The target is Adhesin, from Yersinia; the sequence shown may be just one of its domains.

Target sequence: MLAGLFLPGKKVPDVGAIIVSDRIAFSTKQLDKKFKHAADFDVVTTKKNSETLKQYETAIKNHIDDTTTFEKGTYGFVKDSKVFFNPTTNNAVVIGKSGEFITGFKVIPGTPQYDNLMKNGVLR

Starting minibinder: MEELKKKWRLDIFATNRRGNIVLAFRNKENETKVYLYDPKKRILYRGEAKGGKVVYTEKRKLKRDVTDKELIEVAKEVLGEALEEEEKANQ

Every structure and binding effect described here is a computational prediction, not an experimental observation.

## Candidate 1: positions 11 and 54

Mutating the binder's aspartate 11 to glutamate and valine 54 to lysine is predicted to destabilize the complex. Glu11 keeps the hydrogen bond to target Tyr114, and Lys54 adds a salt bridge to target Asp66. However, binder Val22 and Leu36 lose contact with target Pro87 and Thr68, respectively, so the added charge pairing may not make up for looser packing. The starting design remains the template.

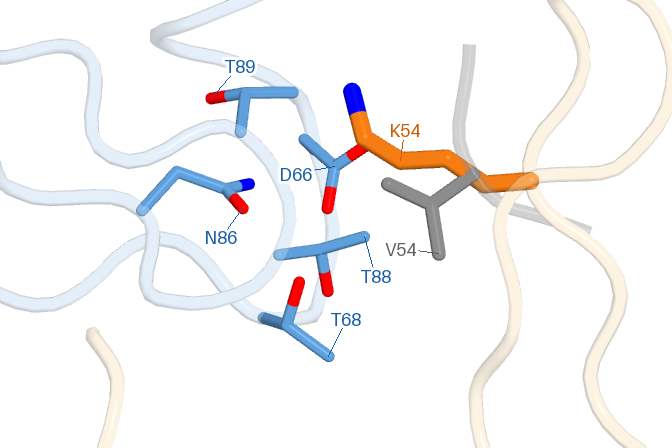
Valine 54 to lysine near target Asp66 and Thr88, with the old side chain in gray, the new one in orange and target residues in blue. These views use one predicted model apiece and draw its polar contacts as dashes; the description keeps to bonds found in a majority of the models.

## Candidate 2: positions 11, 17 and 56

With aspartate 11 to tryptophan, arginine 17 to tryptophan and tyrosine 56 to leucine, predicted affinity decreases sharply. Trp11 gives up the hydrogen bond to target Tyr114, and Trp17 loses the one to the target's Ile19 backbone. Leu56, lacking a hydroxyl, drops the tyrosine's hydrogen bonds to target Asp66, Thr67 and Thr68. Any of these losses could contribute.

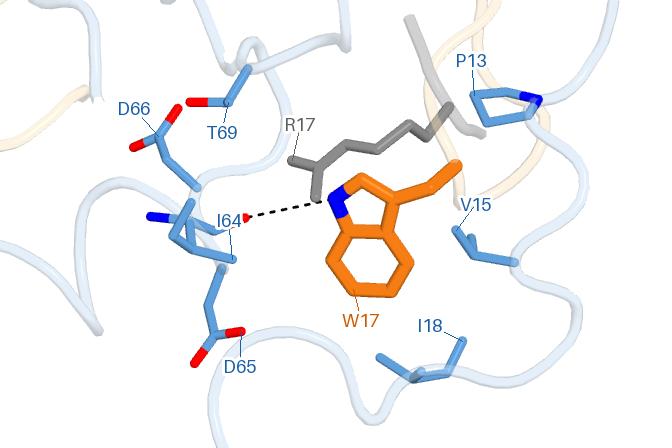
Arginine 17 to tryptophan, with target Ile18, Ile64 and Asp65.

## Candidate 3: position 52

Changing glycine 52 to alanine is expected to enhance affinity. In this binder loop, glycine only grazes target Asp42. Alanine rests against both Phe41 and Asp42 and forms a backbone hydrogen bond to the latter. The methyl group probably fills a small gap and steadies the loop, outweighing the hydrogen bonds that binder Arg26 and Asn30 lose. This becomes the template.

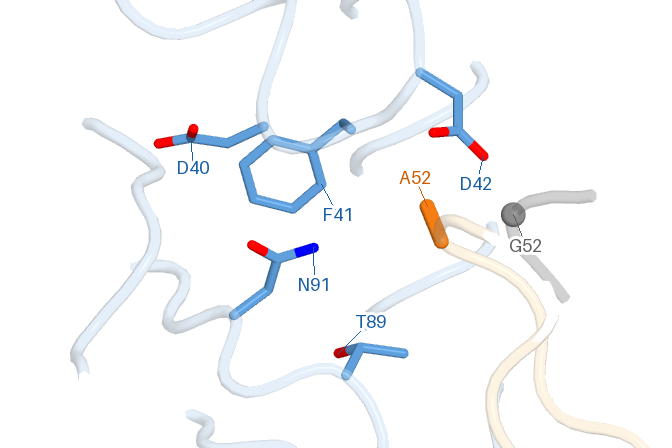
Glycine 52 to alanine beside target Phe41 and Asp42.

## Candidate 4: position 26

A candidate with arginine 26 to aspartate scores far below the template. On the binder's second strand, arginine reaches target Pro109, whereas aspartate finds no lasting partner. The binder repositions, and its Asp11 and Ile12 lose their links to target Tyr114 and Met118. A short, acidic side chain seems poorly suited to a patch that includes the target's Asp115.

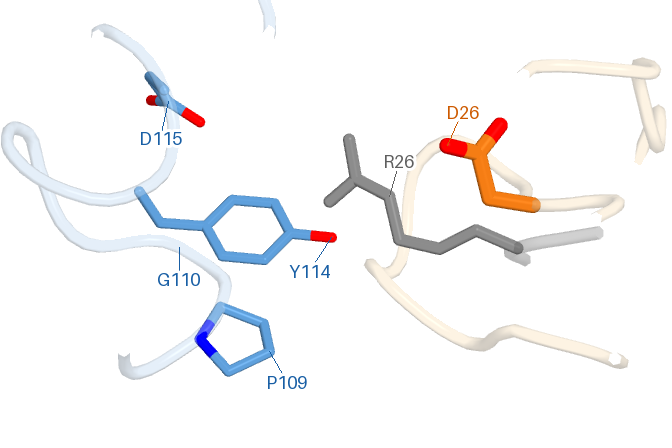
Arginine 26 to aspartate, with target Pro109, Tyr114 and Asp115.

## Candidate 5: positions 17 and 30

Together, arginine 17 to leucine and asparagine 30 to aspartate are expected to hurt binding badly. In the template, Arg17 hydrogen-bonds to the target backbone at Ile19 and Ile64, and Asn30 lies against target Pro109. The candidate cannot be placed reliably on the target, so there are no new contacts to interpret, and neither mutation can be singled out.

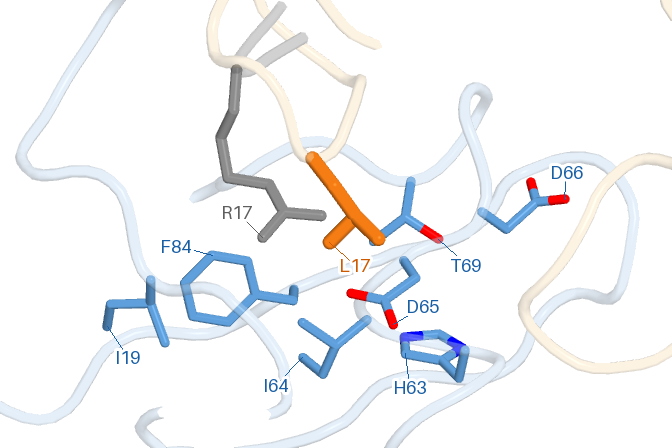
Arginine 17 to leucine, overlaid on the template's pose near target Ile19, Ile64 and Phe84.

## Candidate 6: position 56

Replacing tyrosine 56 with tryptophan is predicted to destabilize the complex severely. Tryptophan, on the binder's fifth strand, still touches target Thr68 but makes none of the tyrosine's hydrogen bonds to Asp66, Thr67 and Thr68. Leucine lost these too, which suggests that this polar target loop needs a well-placed hydroxyl more than hydrophobic bulk.

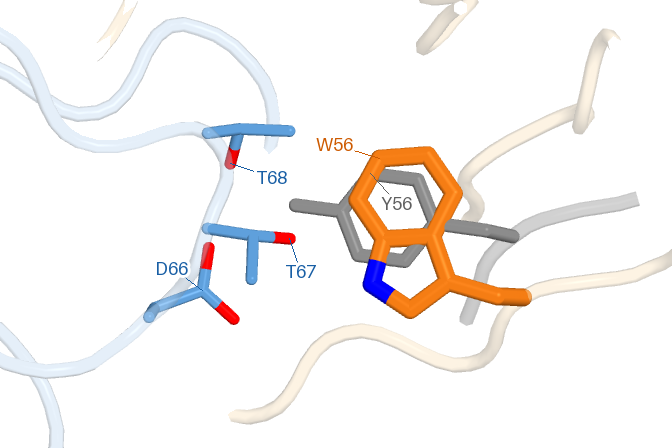
Tyrosine 56 to tryptophan against target Asp66, Thr67 and Thr68.

## Candidate 7: positions 30 and 54

Predicted affinity decreases steeply with asparagine 30 to methionine and valine 54 to histidine. Met30 stays against target Pro109, and His54 adds a hydrogen bond to target Asp66. Yet the binder settles differently, with its Ala49 leaving target Thr88 and its Ala52 leaving Phe41. Both candidates with a larger residue at 54 fall behind, hinting at limited room, although each carries another mutation.

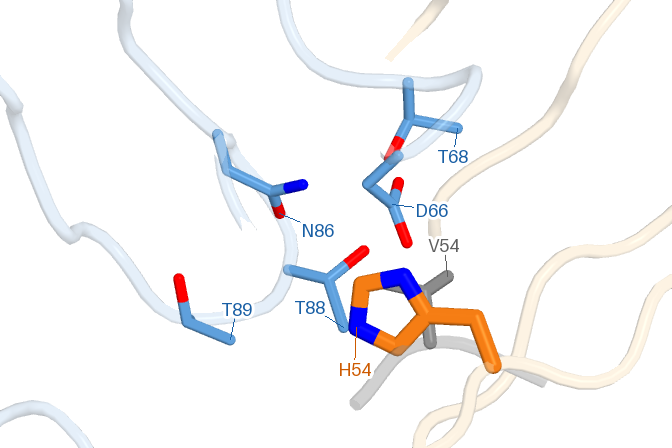
Valine 54 to histidine near target Asp66 and Thr88.

## Candidate 8: positions 21, 30 and 48

Combining isoleucine 21 to leucine, asparagine 30 to glutamine and glutamate 48 to arginine leaves predicted affinity essentially unchanged. Position 21 stays out of the interface, and position 48 only brushes target Thr88 with either charge. Gln30 reaches target Gly110 as well as Pro109, without evident benefit. The template is kept.

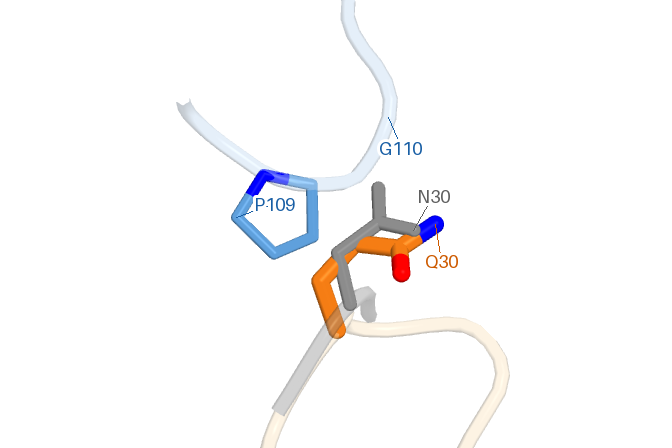
Asparagine 30 to glutamine beside target Pro109 and Gly110.

## Candidate 9: positions 26 and 49

The pairing of arginine 26 to tyrosine and alanine 49 to lysine is expected to reduce affinity greatly. Tyr26 gains a hydrogen bond to target Tyr114, while Lys49, on the fourth strand, trades contact with target Thr88 for a salt bridge to Asp42. The binder moves, and its Ala52 again parts from target Phe41. The new polar bonds may come at the cost of the overall fit.

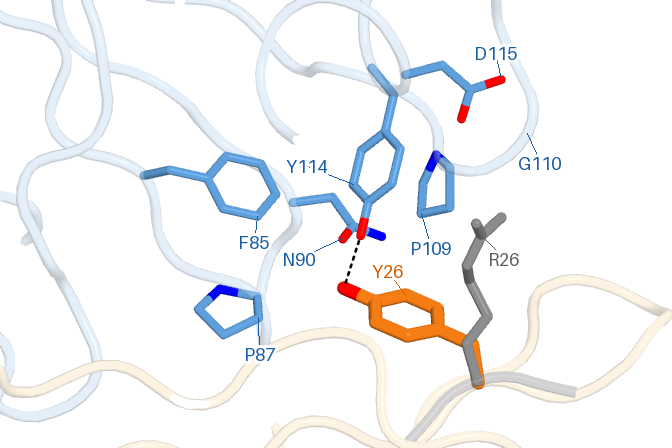
Arginine 26 to tyrosine, with target Pro109, Tyr114 and Asp115.

## Candidate 10: positions 11, 15 and 66

Aspartate 11 to methionine, threonine 15 to isoleucine and valine 66 to glutamine together score below the template. Met11 loses the hydrogen bond to target Tyr114 and instead bonds through its backbone to that of target Ala3. Ile15 meets target Pro13, and binder position 66 stays clear of the target. The lost Tyr114 bond is a plausible cause, though it is not isolated.

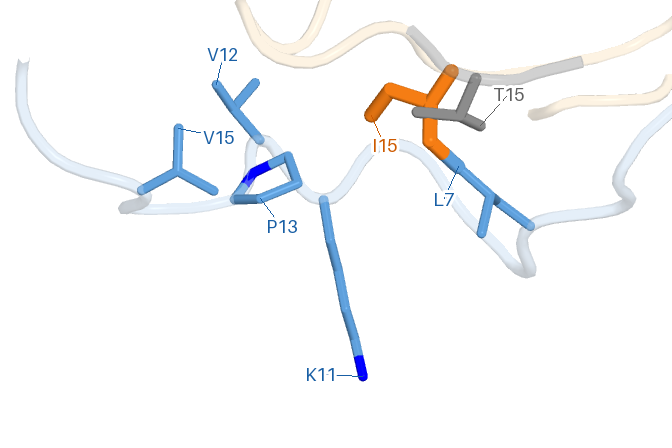
Threonine 15 to isoleucine near target Val12 and Pro13.

## Candidate 11: positions 11, 17 and 22

Mutating aspartate 11 to glutamate, arginine 17 to leucine and valine 22 to isoleucine is predicted to stabilize the complex. Glu11 lies against target Tyr114 while keeping the hydrogen bond. Ile22, on the second strand, retains target Thr68 and exchanges Pro87 for Phe70, a natural partner for a larger hydrophobic side chain. Leu17 gives up the arginine's hydrogen bonds, but neighboring Arg18 now leans on target Asp65.

Glu11 and Leu17 each appeared in a poorer candidate, so their effects may depend on the accompanying mutations. All three enter the new template, with no way to divide the credit.

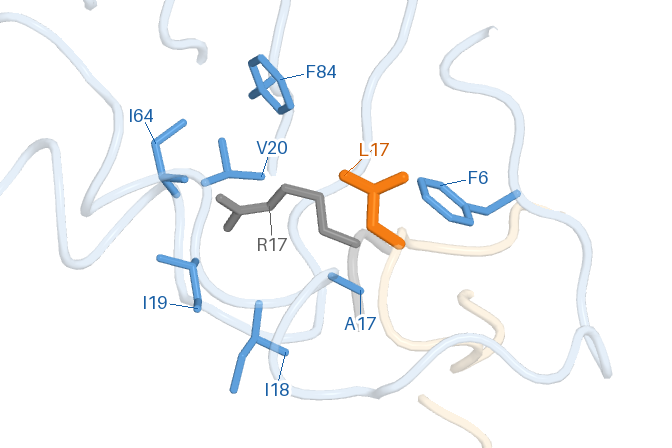
Arginine 17 to leucine, with target Ala17, Ile18, Val20 and Ile64.

## Candidate 12: position 12

Shortening isoleucine 12 to valine is expected neither to help nor to hurt appreciably. Isoleucine, on the first strand, touches target Phe70, Pro87 and Met118, while valine keeps only Phe70. The contacts do not explain why this costs so little. The template retains isoleucine.

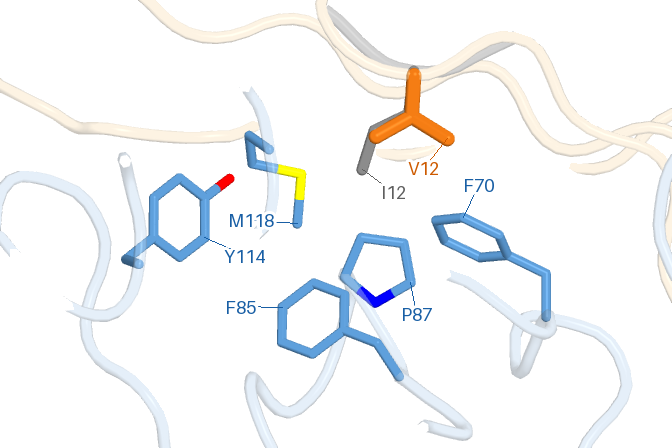
Isoleucine 12 to valine, with target Phe70, Pro87 and Met118.

## Candidate 13: positions 11, 12 and 17

With glutamate 11 to arginine, isoleucine 12 to phenylalanine and leucine 17 to glutamate, the candidate scores far below the template. No dependable bound arrangement emerges. Arginine might disturb the bond to target Tyr114, phenylalanine might crowd the Phe70 patch, and glutamate puts charge near nonpolar target Ala17 and Val20, but these remain guesses.

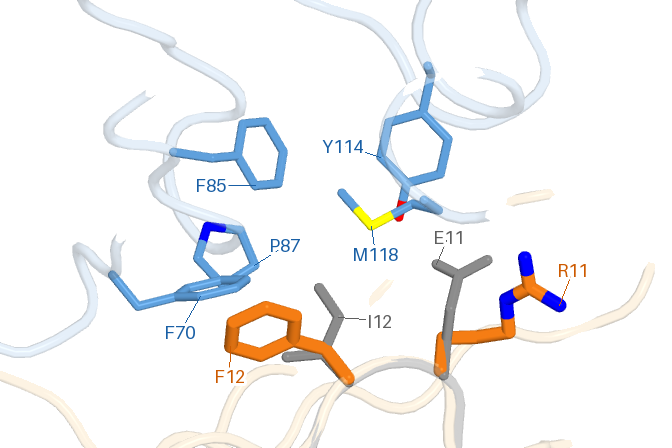
Glutamate 11 to arginine and isoleucine 12 to phenylalanine, overlaid on the template's pose near target Phe70, Tyr114 and Met118.

## Candidate 14: position 84

Predicted affinity holds about level for glutamate 84 to isoleucine. The position is on the binder's second helix, where neither side chain engages the target, which probably explains the indifference. The mutation is not kept.

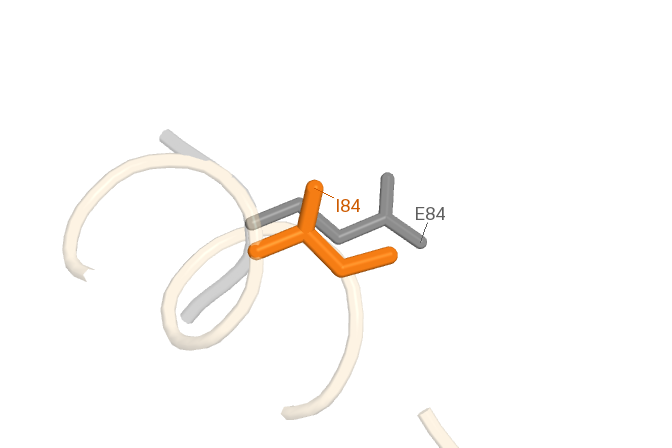
Glutamate 84 to isoleucine, with no target residue close enough to draw.

## Candidate 15: positions 9, 15 and 18

Arginine 9 to lysine, threonine 15 to isoleucine and arginine 18 to tyrosine together score on a par with the template. Position 9 remains outside the interface, and Ile15 picks up target Phe6. Tyr18 forfeits the arginine's salt bridge and hydrogen bond to target Asp65. The gain and loss may cancel, or both may be minor. The template stands.

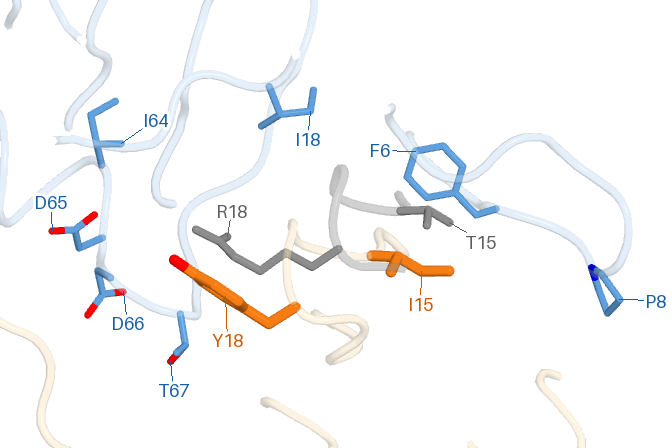
Arginine 18 to tyrosine and threonine 15 to isoleucine, with target Phe6, Asp65 and Thr67.

## Candidate 16: positions 20 and 52

Asparagine 20 to valine with alanine 52 to tryptophan is expected to reduce affinity substantially. Val20 sits more closely against target Thr67, but Trp52 loses both the Phe41 contact and the backbone hydrogen bond to target Asp42. The binder is displaced, and its Tyr56 no longer rests on target Thr68. A site that suits a methyl group is probably too tight for an indole, though Val20 may share the blame.

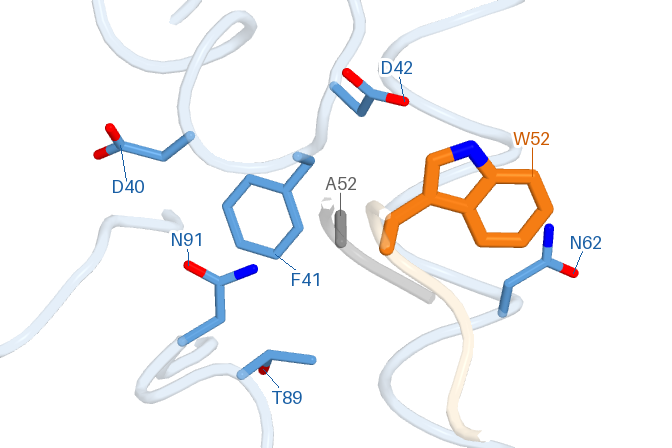
Alanine 52 to tryptophan beside target Phe41 and Asp42.

## Candidate 17: positions 34 and 47

Predicted affinity increases with valine 34 to threonine and glycine 47 to alanine. On the third strand, threonine loses valine's contact with target Thr68 but stays against Pro87 and Thr88, and adds a hydrogen bond to the Pro87 backbone. Ala47, on the fourth strand, closes up against Thr88, which glycine only skims. Both mutations plausibly refine the fit with little added bulk, and both are kept.

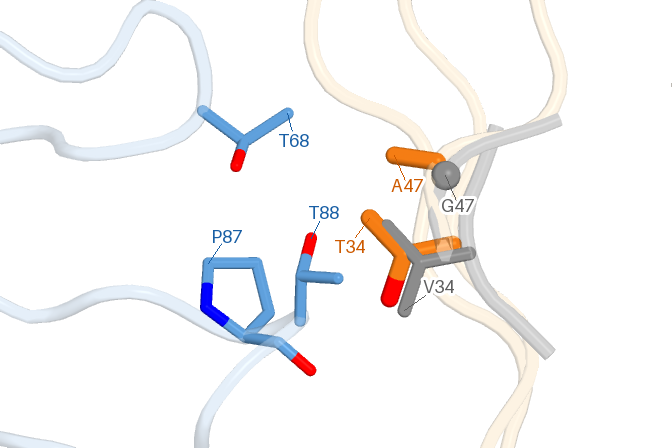
Valine 34 to threonine and glycine 47 to alanine, with target Thr68, Pro87 and Thr88.

## The resulting design

Candidate 17 is the best overall and scores far above the starting design, with a confidently predicted interface. It carries Glu11, Leu17, Ile22, Thr34, Ala47 and Ala52.

Final sequence: MEELKKKWRLEIFATNLRGNIILAFRNKENETKTYLYDPKKRILYRAEAKGAKVVYTEKRKLKRDVTDKELIEVAKEVLGEALEEEEKANQ

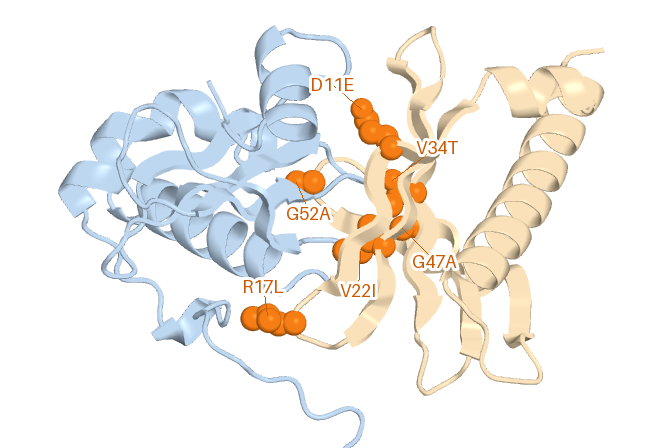
The final complex, with the target in pale blue, the binder in pale orange and side chains that differ from the start as orange spheres.

## What the target wants

The predictions favor a binder whose strands fit closely over the target's Asp66 to Phe70 and Pro87 to Thr89 segments. Tyrosine at binder position 56 has the clearest support, supplying hydrogen bonds to target Asp66 and Thr68 and to the Thr67 backbone. Medium aliphatic side chains at 12 and 22 cover target Phe70, with either isoleucine or valine acceptable at 12.

Compact residues suit the binder positions around target Thr88: threonine at 34, bonded to the Pro87 backbone, alanine at 47 and 49, and valine at 54. Alanine at 52 fits against target Phe41 and Asp42. On the other flank, the predictions favor an acidic residue at 11 to hydrogen-bond with target Tyr114, and arginine at 26, which pairs with target Asp115 in the final design.

The changes to avoid are aspartate at 26, loss of the tyrosine at 56 and, less certainly, large side chains at 49, 52 and 54. A new salt bridge or hydrogen bond is not expected to help when it comes at the expense of the surrounding fit.